# Side-chain edits at the interface of a nanobody with TetR

The starting design was a 123-residue nanobody modelled against the regulatory protein TetR from Actinomycetes. All structures and effects on binding described here were inferred by computation, and none was measured. Residues are numbered sequentially along each chain, not by an antibody scheme.

Target sequence: MSERAGWAAGGAGGEDGGVAEPIASESPRRRGRRRAGADTRGALLEAARAEFGERGFDGATVRRIAERAGVDAAMVNHWFGGKEQLFVAALDFPIDIATILDRVLPGPPEELGARIIRTFLGVWDATGGAPLGTLIRSVASHETAAGMMREFVGTALAQRLVRPVAPDRHELRAALCGSQIIGLGMIRYVLRLEPIASAGHDEVVSATAPTLQRYLTGPLD

Starting design: QLQLVETGGGLVKPGGSLRLSCVVSGFDIGLSRMAWVRQAPGKELEWVSTISGIFGFTYYEDSVRGRFTISTDNAKNTLYLQMSSLKPEDTAVYYCARELNLFSGGAVFDGPWGQGTQVTVSS

Predicted starting complex, target first:
């Protein structure tokens, strides 16, 4: 998986086996790395995502989050420093955005729109829409969440997806792409509006990708 | 291709400081969740600190909070760990890695793994 045959970075003679491969590659990825106090931390994050998703920032309380997680409320301060920091941690994407972009960027630029939609549907179904859906629900009522959404559009979409392929007006094209991705997420995972909520991925991609592709590389005027 | 190279370790007295570096090739650390993890002799791998690539938020394991600072230089695609007030318990090989998944209550760390850099804190 990680390095193919002969993997080895540098000193690892590429290749190498030697030192590099078996123990270091395998052990850290799979075992012993999930928790070093992290059971409580992970439980708090899970509970926080649920409470913030249901009640928003203002409606959620440290006490209810701690009750949901089955721990003393002091643990929120201990692990995160408070409600605001816990909210930020709950909204911070747990999925490696760079890995998602590595799936999307390679390939013909005229098919980028389809790759983007298919990849986001895959990520959202695997996560139930939870991270981005919670962020979407929060942007209207919490400035930190709005800032995070603006940074996602300005950094991930504009600089990494749009700029490499777009002929002009990169910020505008990124915002237009963002409107479609966020709108799809809202309809399918937050509102659960049929028929989009249950539609197969091929159908959604086929219907939405041409519009996204126009925003990425086509004429806007 | 994908490569992570850790440097900056060494032998230091308790109370001392070190700065670890992780030079990354093949992907953009500014868009990744990057972590430092460590492994002491005879022990399992332990999470130390994480920085969120897009948002820049930082997270620390409780025993290092206030003593260690994680940061990045995106122009050099390099991750840092500034360690201060070092204790014998910090003795370990330190690795940088991508942090992939927090939904299942734990973090999964992904390579490519470098050789790590040894930190030894001893009188």
């Amino acid at each position: 998986m990680s390095e193919r045959a002969g993997w080895a970075a540098g000193g690892a003679g590429g290749e190498d086996g030697g030192v590099a491969e078996p123990i270091a590659s395998e052990s850290p990825r799979r075992r012993g790395r999930r928790r070093a106090g992290a059971d409580t931390r992970g439980a708090l994050l899970e509970a926080a995502r649920a409470e913030f998703g249901e009640r928003g920032f203002d409606g959620a309380t440290v006490r209810r989050i701690a009750e949901r997680a089955g721990v003393d409320a002091a643990m929120v301060n201990h692990w995160f420093g408070g409600k605001e920091q816990l909210f930020v941690a709950a909204l911070d994407f747990p999925i490696d955005i760079a890995t998602i972009l590595d799936r999307v960027l390679p390939g013909p630029p005229e098919e980028l729109g389809a790759r983007i939609i298919r990849t986001f549907l895959g990520v959202w179904d695997a996560t139930g829409g939870a991270p981005l859906g919670t962020l979407i629900r929060s942007v209207a009522s919490h400035e930190t969440a709005a800032g995070m959404m603006r940074e996602f559009v300005g950094t991930a979409l504009a600089q990494r997806l749009v700029r490499p392929v777009a002929p002009d007006r990169h910020e505008l094209r990124a915002a237009l792409c963002g409107s479609q991705i966020i709108g799809l997420g809202m309809i399918r995972y937050v509102l659960r509006l049929e028929p989009i909520a249950s539609a197969g991925h091929d159908e959604v991609v086929s219907a939405t990708a041409p519009t996204l592709q126009r925003y990425l590389t086509g004429p806007l005027d | 291709q994908l490569q992570l190279v850790e440097t900056g370790g060494g032998l230091v007295k308790p109370g001392g400081s070190l700065r670890l570096s992780c030079v990354v090739s093949g992907f953009d650390i500014g868009l990744s969740r990057m972590a430092w993890v460590r492994q002491a002799p005879g022990k399992e791998l332990e999470w130390v600190s994480t920085i969120s690539g897009i948002f820049g938020f930082t997270y620390y394991e409780d025993s290092v909070r206030g003593r260690f600072t994680i940061s990045t230089d995106n122009a050099k695609n390099t991750l840092y760990l500034q360690m201060s007030s070092l204790k014998p318990e910090d003795t370990a090989v330190y690795y940088c890695a991508r942090e992939l998944n927090l939904f299942s209550g734990g973090a999964v760390f992904d390579g490519p793994w470098g050789q790590g850099t040894q930190v030894t804190v001893s009188s």

In the starting model, CDR1 lay against target Asp96, Ala98, Leu101 and Arg160. Binder Arg33, Ser52 and Tyr59 converged on target Asp92, while two CDR2 phenylalanines shared target Met148. CDR3 rested on target Pro94, Thr127 and Pro131, and the framework met target Arg41, His78 and Trp79. Each step edited the reference, meaning the best design so far, and was compared with it.

## Step 1: E99K

E99K reversed the charge of Glu99 in CDR3, which had no stable contact with TetR. Scoring the edit suggested far poorer binding, and it was dropped. The variant could not be placed reliably, and the starting contacts did not explain the loss.

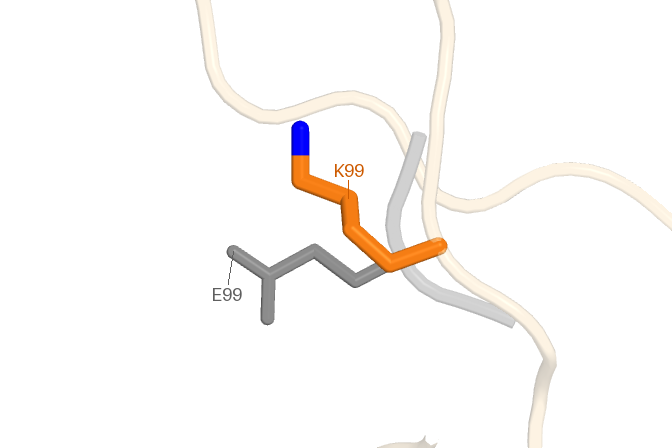
E99K laid onto the reference pose, with the old side chain gray and the new one orange; target residues, blue in other close-ups, are too distant to be drawn. Throughout, dashed lines are the polar contacts of just the one model drawn; the discussion ignores those that don't recur across predictions.

## Step 2: S32R and S52D

These edits replaced Ser32 in CDR1 and Ser52 in CDR2, which hydrogen-bonded to target Asp96 and Asp92, respectively. The variant was predicted to perform worse than the reference and was set aside. No dependable pose emerged. Arginine may have been too bulky, or the new aspartate repelled by target Asp92, but the effects were not separated.

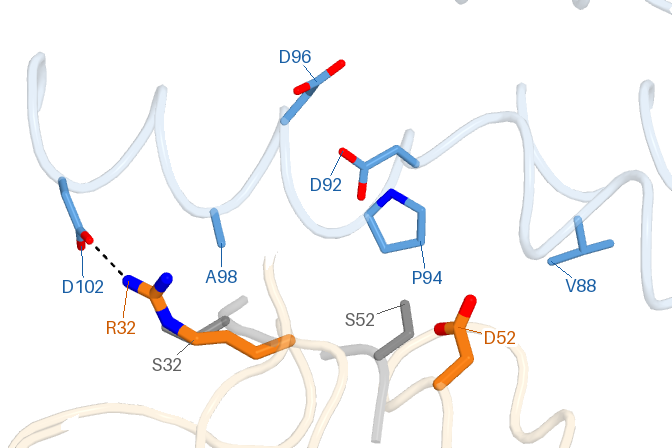
S32R and S52D, with target residues including Asp92 and Asp96.

## Step 3: F55I and F103Q

Two aromatic rings were removed: Phe55 in CDR2 had lain against target Asp92, Met148 and Glu151, and Phe103 in CDR3 against target Pro94, Thr127 and Pro131. The modelled grip on the target loosened, so neither edit was kept. The new contacts were uncertain, although lost ring packing at either site was a plausible cause.

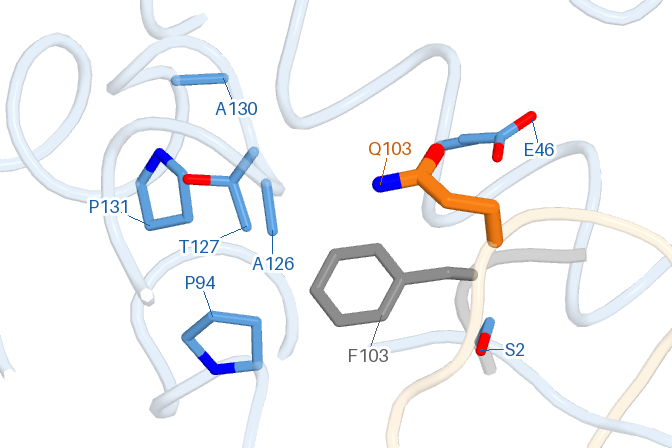
F103Q, with target residues including Pro94, Thr127 and Pro131.

## Step 4: Y59R

Y59R replaced a CDR2 tyrosine that touched target Ala89 and hydrogen-bonded to target Asp92. The edit greatly weakened predicted affinity and was discarded. With no trustworthy pose, one possible explanation was that a long cationic side chain was poorly tolerated near target Arg41.

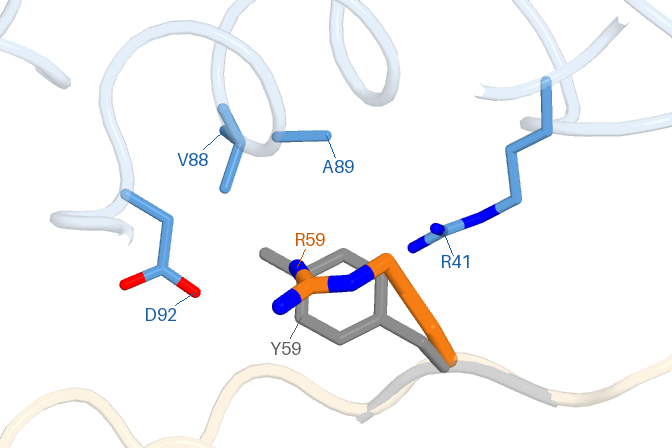
Y59R laid onto the reference pose, with target Arg41, Val88, Ala89 and Asp92.

## Step 5: Y59T

Y59T put a small, neutral residue in place of the same tyrosine, the partner of target Ala89 and Asp92. This binder was predicted to be comparable to the reference, which was retained. Thr59 only grazed target Arg41 and Phe80, while binder Phe57 gained contact with target Thr144. The tyrosine thus appeared dispensable, suggesting that the penalty of Y59R came from the arginine itself.

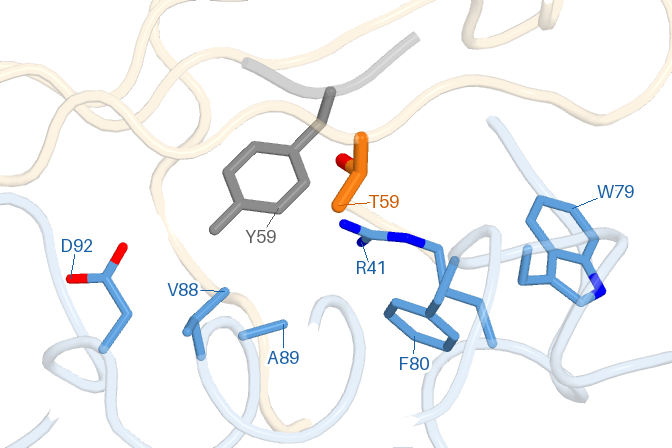
Y59T, with target residues including Arg41, Phe80, Ala89 and Asp92.

## Step 6: L100R and F109E

These CDR3 edits placed charges at Leu100, which brushed target Pro94, and Phe109, which brushed target Arg33. Computed binding weakened relative to the reference, and both were dropped. The variant's placement was unresolved. Such light contacts explained little, although either hydrophobic residue might have supported the loop's shape.

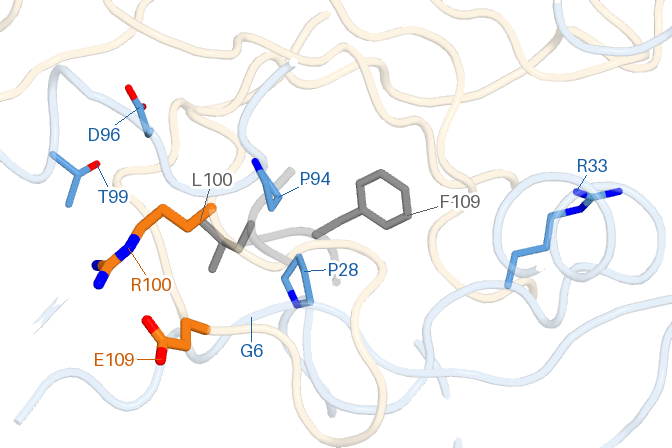
L100R and F109E, with target residues including Arg33, Pro94 and Asp96.

## Step 7: F57R

F57R replaced the CDR2 ring that rested on target Val88 and Met148. Scoring suggested poorer binding, and the reference stood. New contacts could not be assigned with confidence, but a charged group probably suited this nonpolar patch badly.

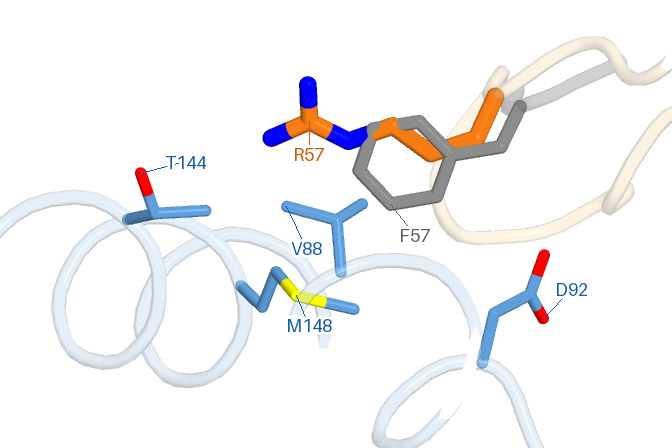
F57R, with target Val88, Asp92, Thr144 and Met148.

## Step 8: F109R

F109R altered only Phe109, the CDR3 residue in faint contact with target Arg33. Against the target, the variant performed worse than the reference in the predictions and was not kept. It gave no reliable pose. The arginine-rich target loop may have repelled it, but since the variant containing F109E also lost ground, removal of the ring was a simpler shared explanation.

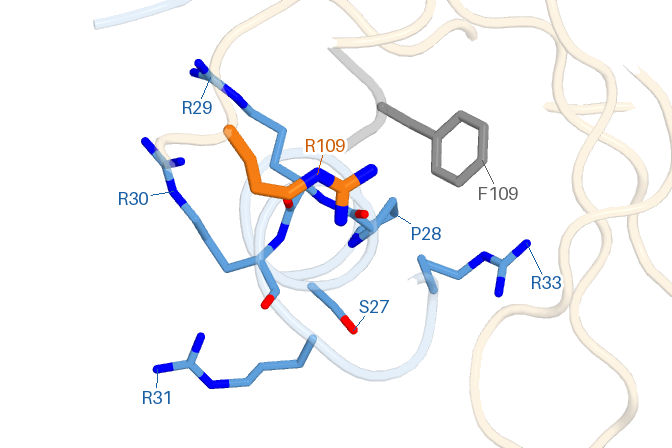
F109R laid onto the reference pose, with target residues including Arg29, Arg30, Arg31 and Arg33.

## Step 9: S32W

S32W exchanged the CDR1 serine bonded to target Asp96 for tryptophan. The predicted grip loosened, and the edit was abandoned. Although the new geometry was uncertain, this result and the earlier variant containing S32R were both consistent with a site suited to a small hydrogen-bond donor.

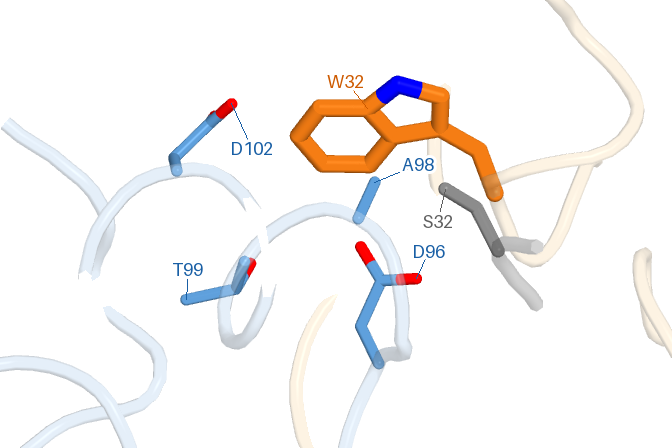
S32W, with target Asp96, Ala98, Thr99 and Asp102.

## Step 10: F55M and G105Y

F55M removed the ring lying on target Asp92, Met148 and Glu151, while G105Y enlarged a CDR3 glycine that just reached target Gly42. Together they weakened predicted affinity and were discarded. The complex could not be modelled confidently. Methionine may have packed less well, or tyrosine may have crowded the loop.

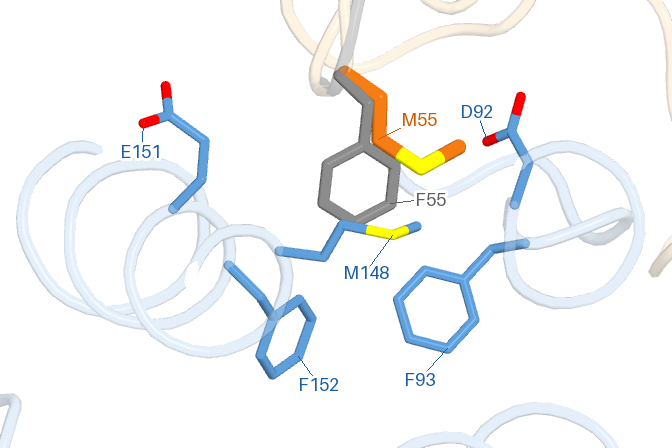
F55M laid onto the reference pose, with target Asp92, Phe93, Met148, Glu151 and Phe152.

## Step 11: F55K

F55K placed a lone positive charge where Phe55 had met target Met148 and the acidic Asp92 and Glu151. The resulting binder was a weaker predicted hit than the reference, which stayed in place. No pose was established. Every variant lacking this ring had fallen behind, suggesting that aromatic packing mattered more here than complementary charge.

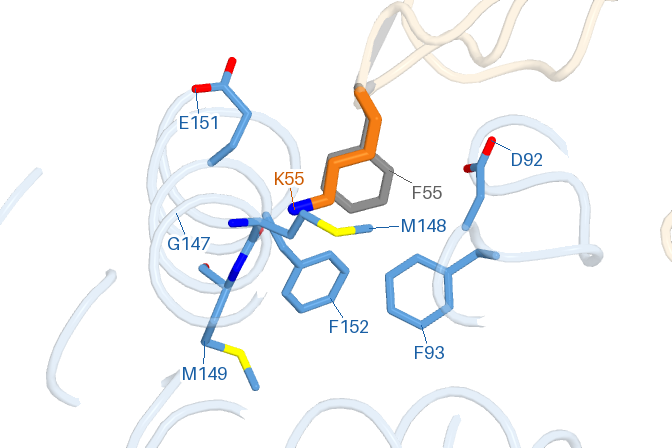
F55K laid onto the reference pose, with target residues including Asp92, Met148 and Glu151.

## Step 12: A107I

A107I enlarged a CDR3 alanine that made only glancing contact with target Arg34. Computed binding improved greatly, and the variant became the reference. The pose shifted: Ile107 packed against target Arg41 and Gly42 and formed a backbone hydrogen bond to target Asp39, while binder Asn101 gained contact with target Pro94. The larger branched side chain probably helped seat CDR3 against the helix bearing target Arg41.

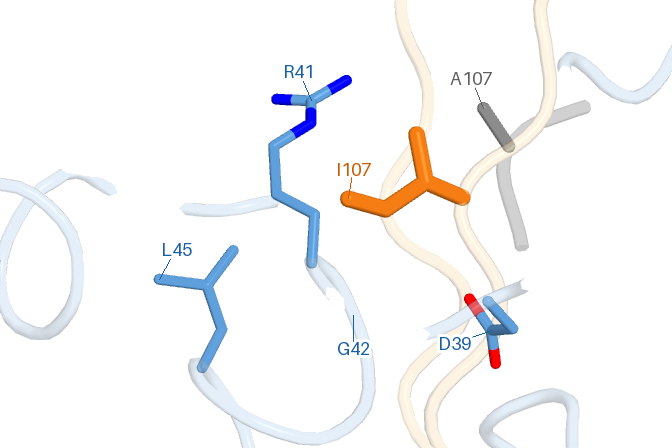
A107I, with target Asp39, Arg41, Gly42 and Leu45.

## Step 13: L31Y and F57Y

Two tyrosines were introduced on the A107I background. There, Leu31 in CDR1 touched target Ile97, Ala98 and Arg160, with backbone hydrogen bonds to the first two, and Phe57 lay on target Val88 and Met148. Scoring suggested better binding, and both edits were carried forward.

Tyr31 preserved the leucine's contacts and also reached target Leu101, Thr155 and Ala156, whereas Tyr57 kept the same partners. Binder Arg33 gained a hydrogen bond to the backbone of target Phe93 and no longer lay near the like charge of target Arg41. Binder Gln39 bonded to target Arg34, and binder Ile54 met target Phe152. Broader packing by Tyr31 may have contributed, but neither edit was tested alone.

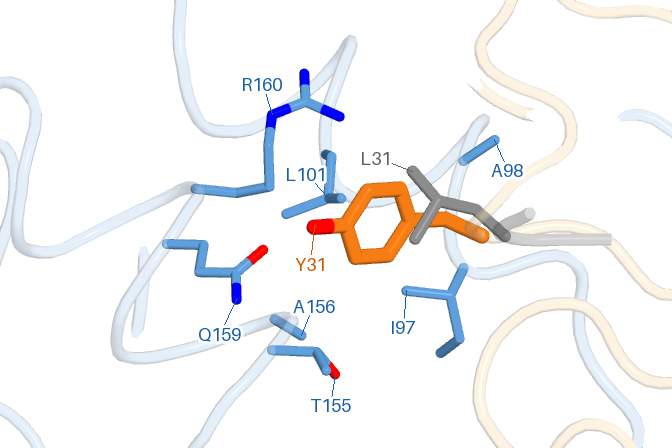
L31Y, with target residues including Ile97, Leu101, Thr155, Ala156 and Arg160.

## Step 14: S104R

S104R lengthened a CDR3 serine that had no persistent target contact. The variant was predicted to outperform the reference and replaced it. Arg104 only skimmed target Glu46. Binder Tyr59 gained packing against target Phe80, and binder Asn101 traded its packing and backbone hydrogen bond with target Pro94 for contact with target Leu45. Attraction to Glu46 or the rearrangement may have helped, although the light direct contact left the cause unsettled.

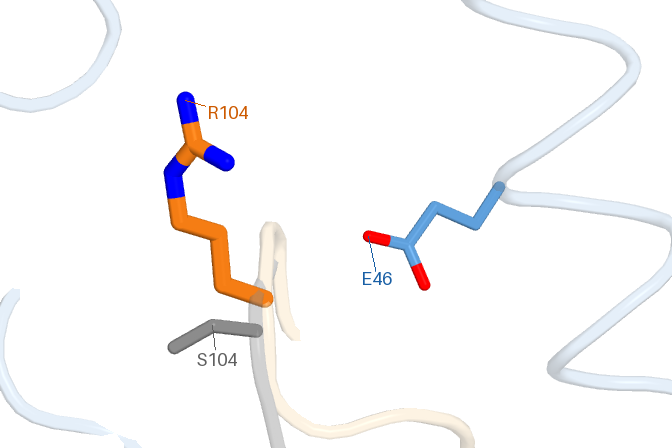
S104R, with target Glu46.

## The design with L31Y, F57Y, S104R and A107I

The best design overall carried these four edits. It ranked far above the start in predicted binding, and its interface was modelled with confidence.

Final design: QLQLVETGGGLVKPGGSLRLSCVVSGFDIGYSRMAWVRQAPGKELEWVSTISGIFGYTYYEDSVRGRFTISTDNAKNTLYLQMSSLKPEDTAVYYCARELNLFRGGIVFDGPWGQGTQVTVSS

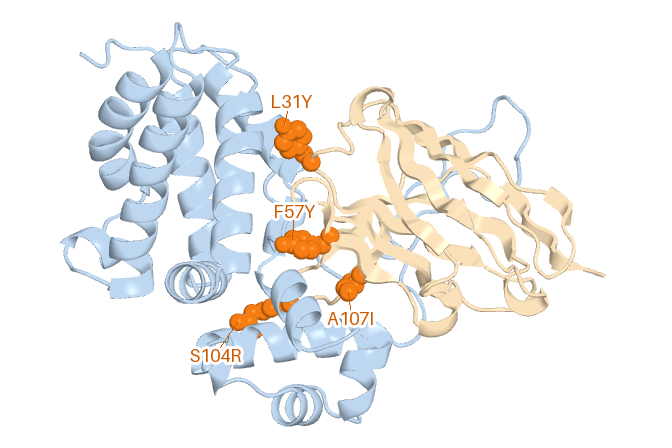
The final complex, with the target pale blue, the binder pale orange and the side chains that differ from the start as orange spheres.

In CDR1, the predictions favored tyrosine at position 31, spanning target Ile97 and Arg160, alongside a salt bridge from binder Asp28 to that arginine. Small serines at 32 and 52 bonded to target Asp96 and Asp92, and binder Arg33 paired with the latter. In CDR2, aromatic rings were favored at 55 and 57, over target Met148 and Val88, while position 59 accepted tyrosine or threonine.

In CDR3, the largest predicted gain came from a branched hydrophobic residue at 107, which finally lay against target Arg41, Gly42 and Leu45. Arginine was favored at 104. The best model also retained Phe103 against target Thr127 and Pro131, and Phe109 along the loop bearing target Arg34. Binder Glu99 formed a salt bridge with target Arg41, offering a possible explanation for the cost of E99K.

The predictions argued against positive charge at binder positions 55, 57, 59, 99 and 109, and against bulk at 32. Overall, they favored preserving the aromatic and polar contacts around target Asp92 while extending packing onto the neighboring helices.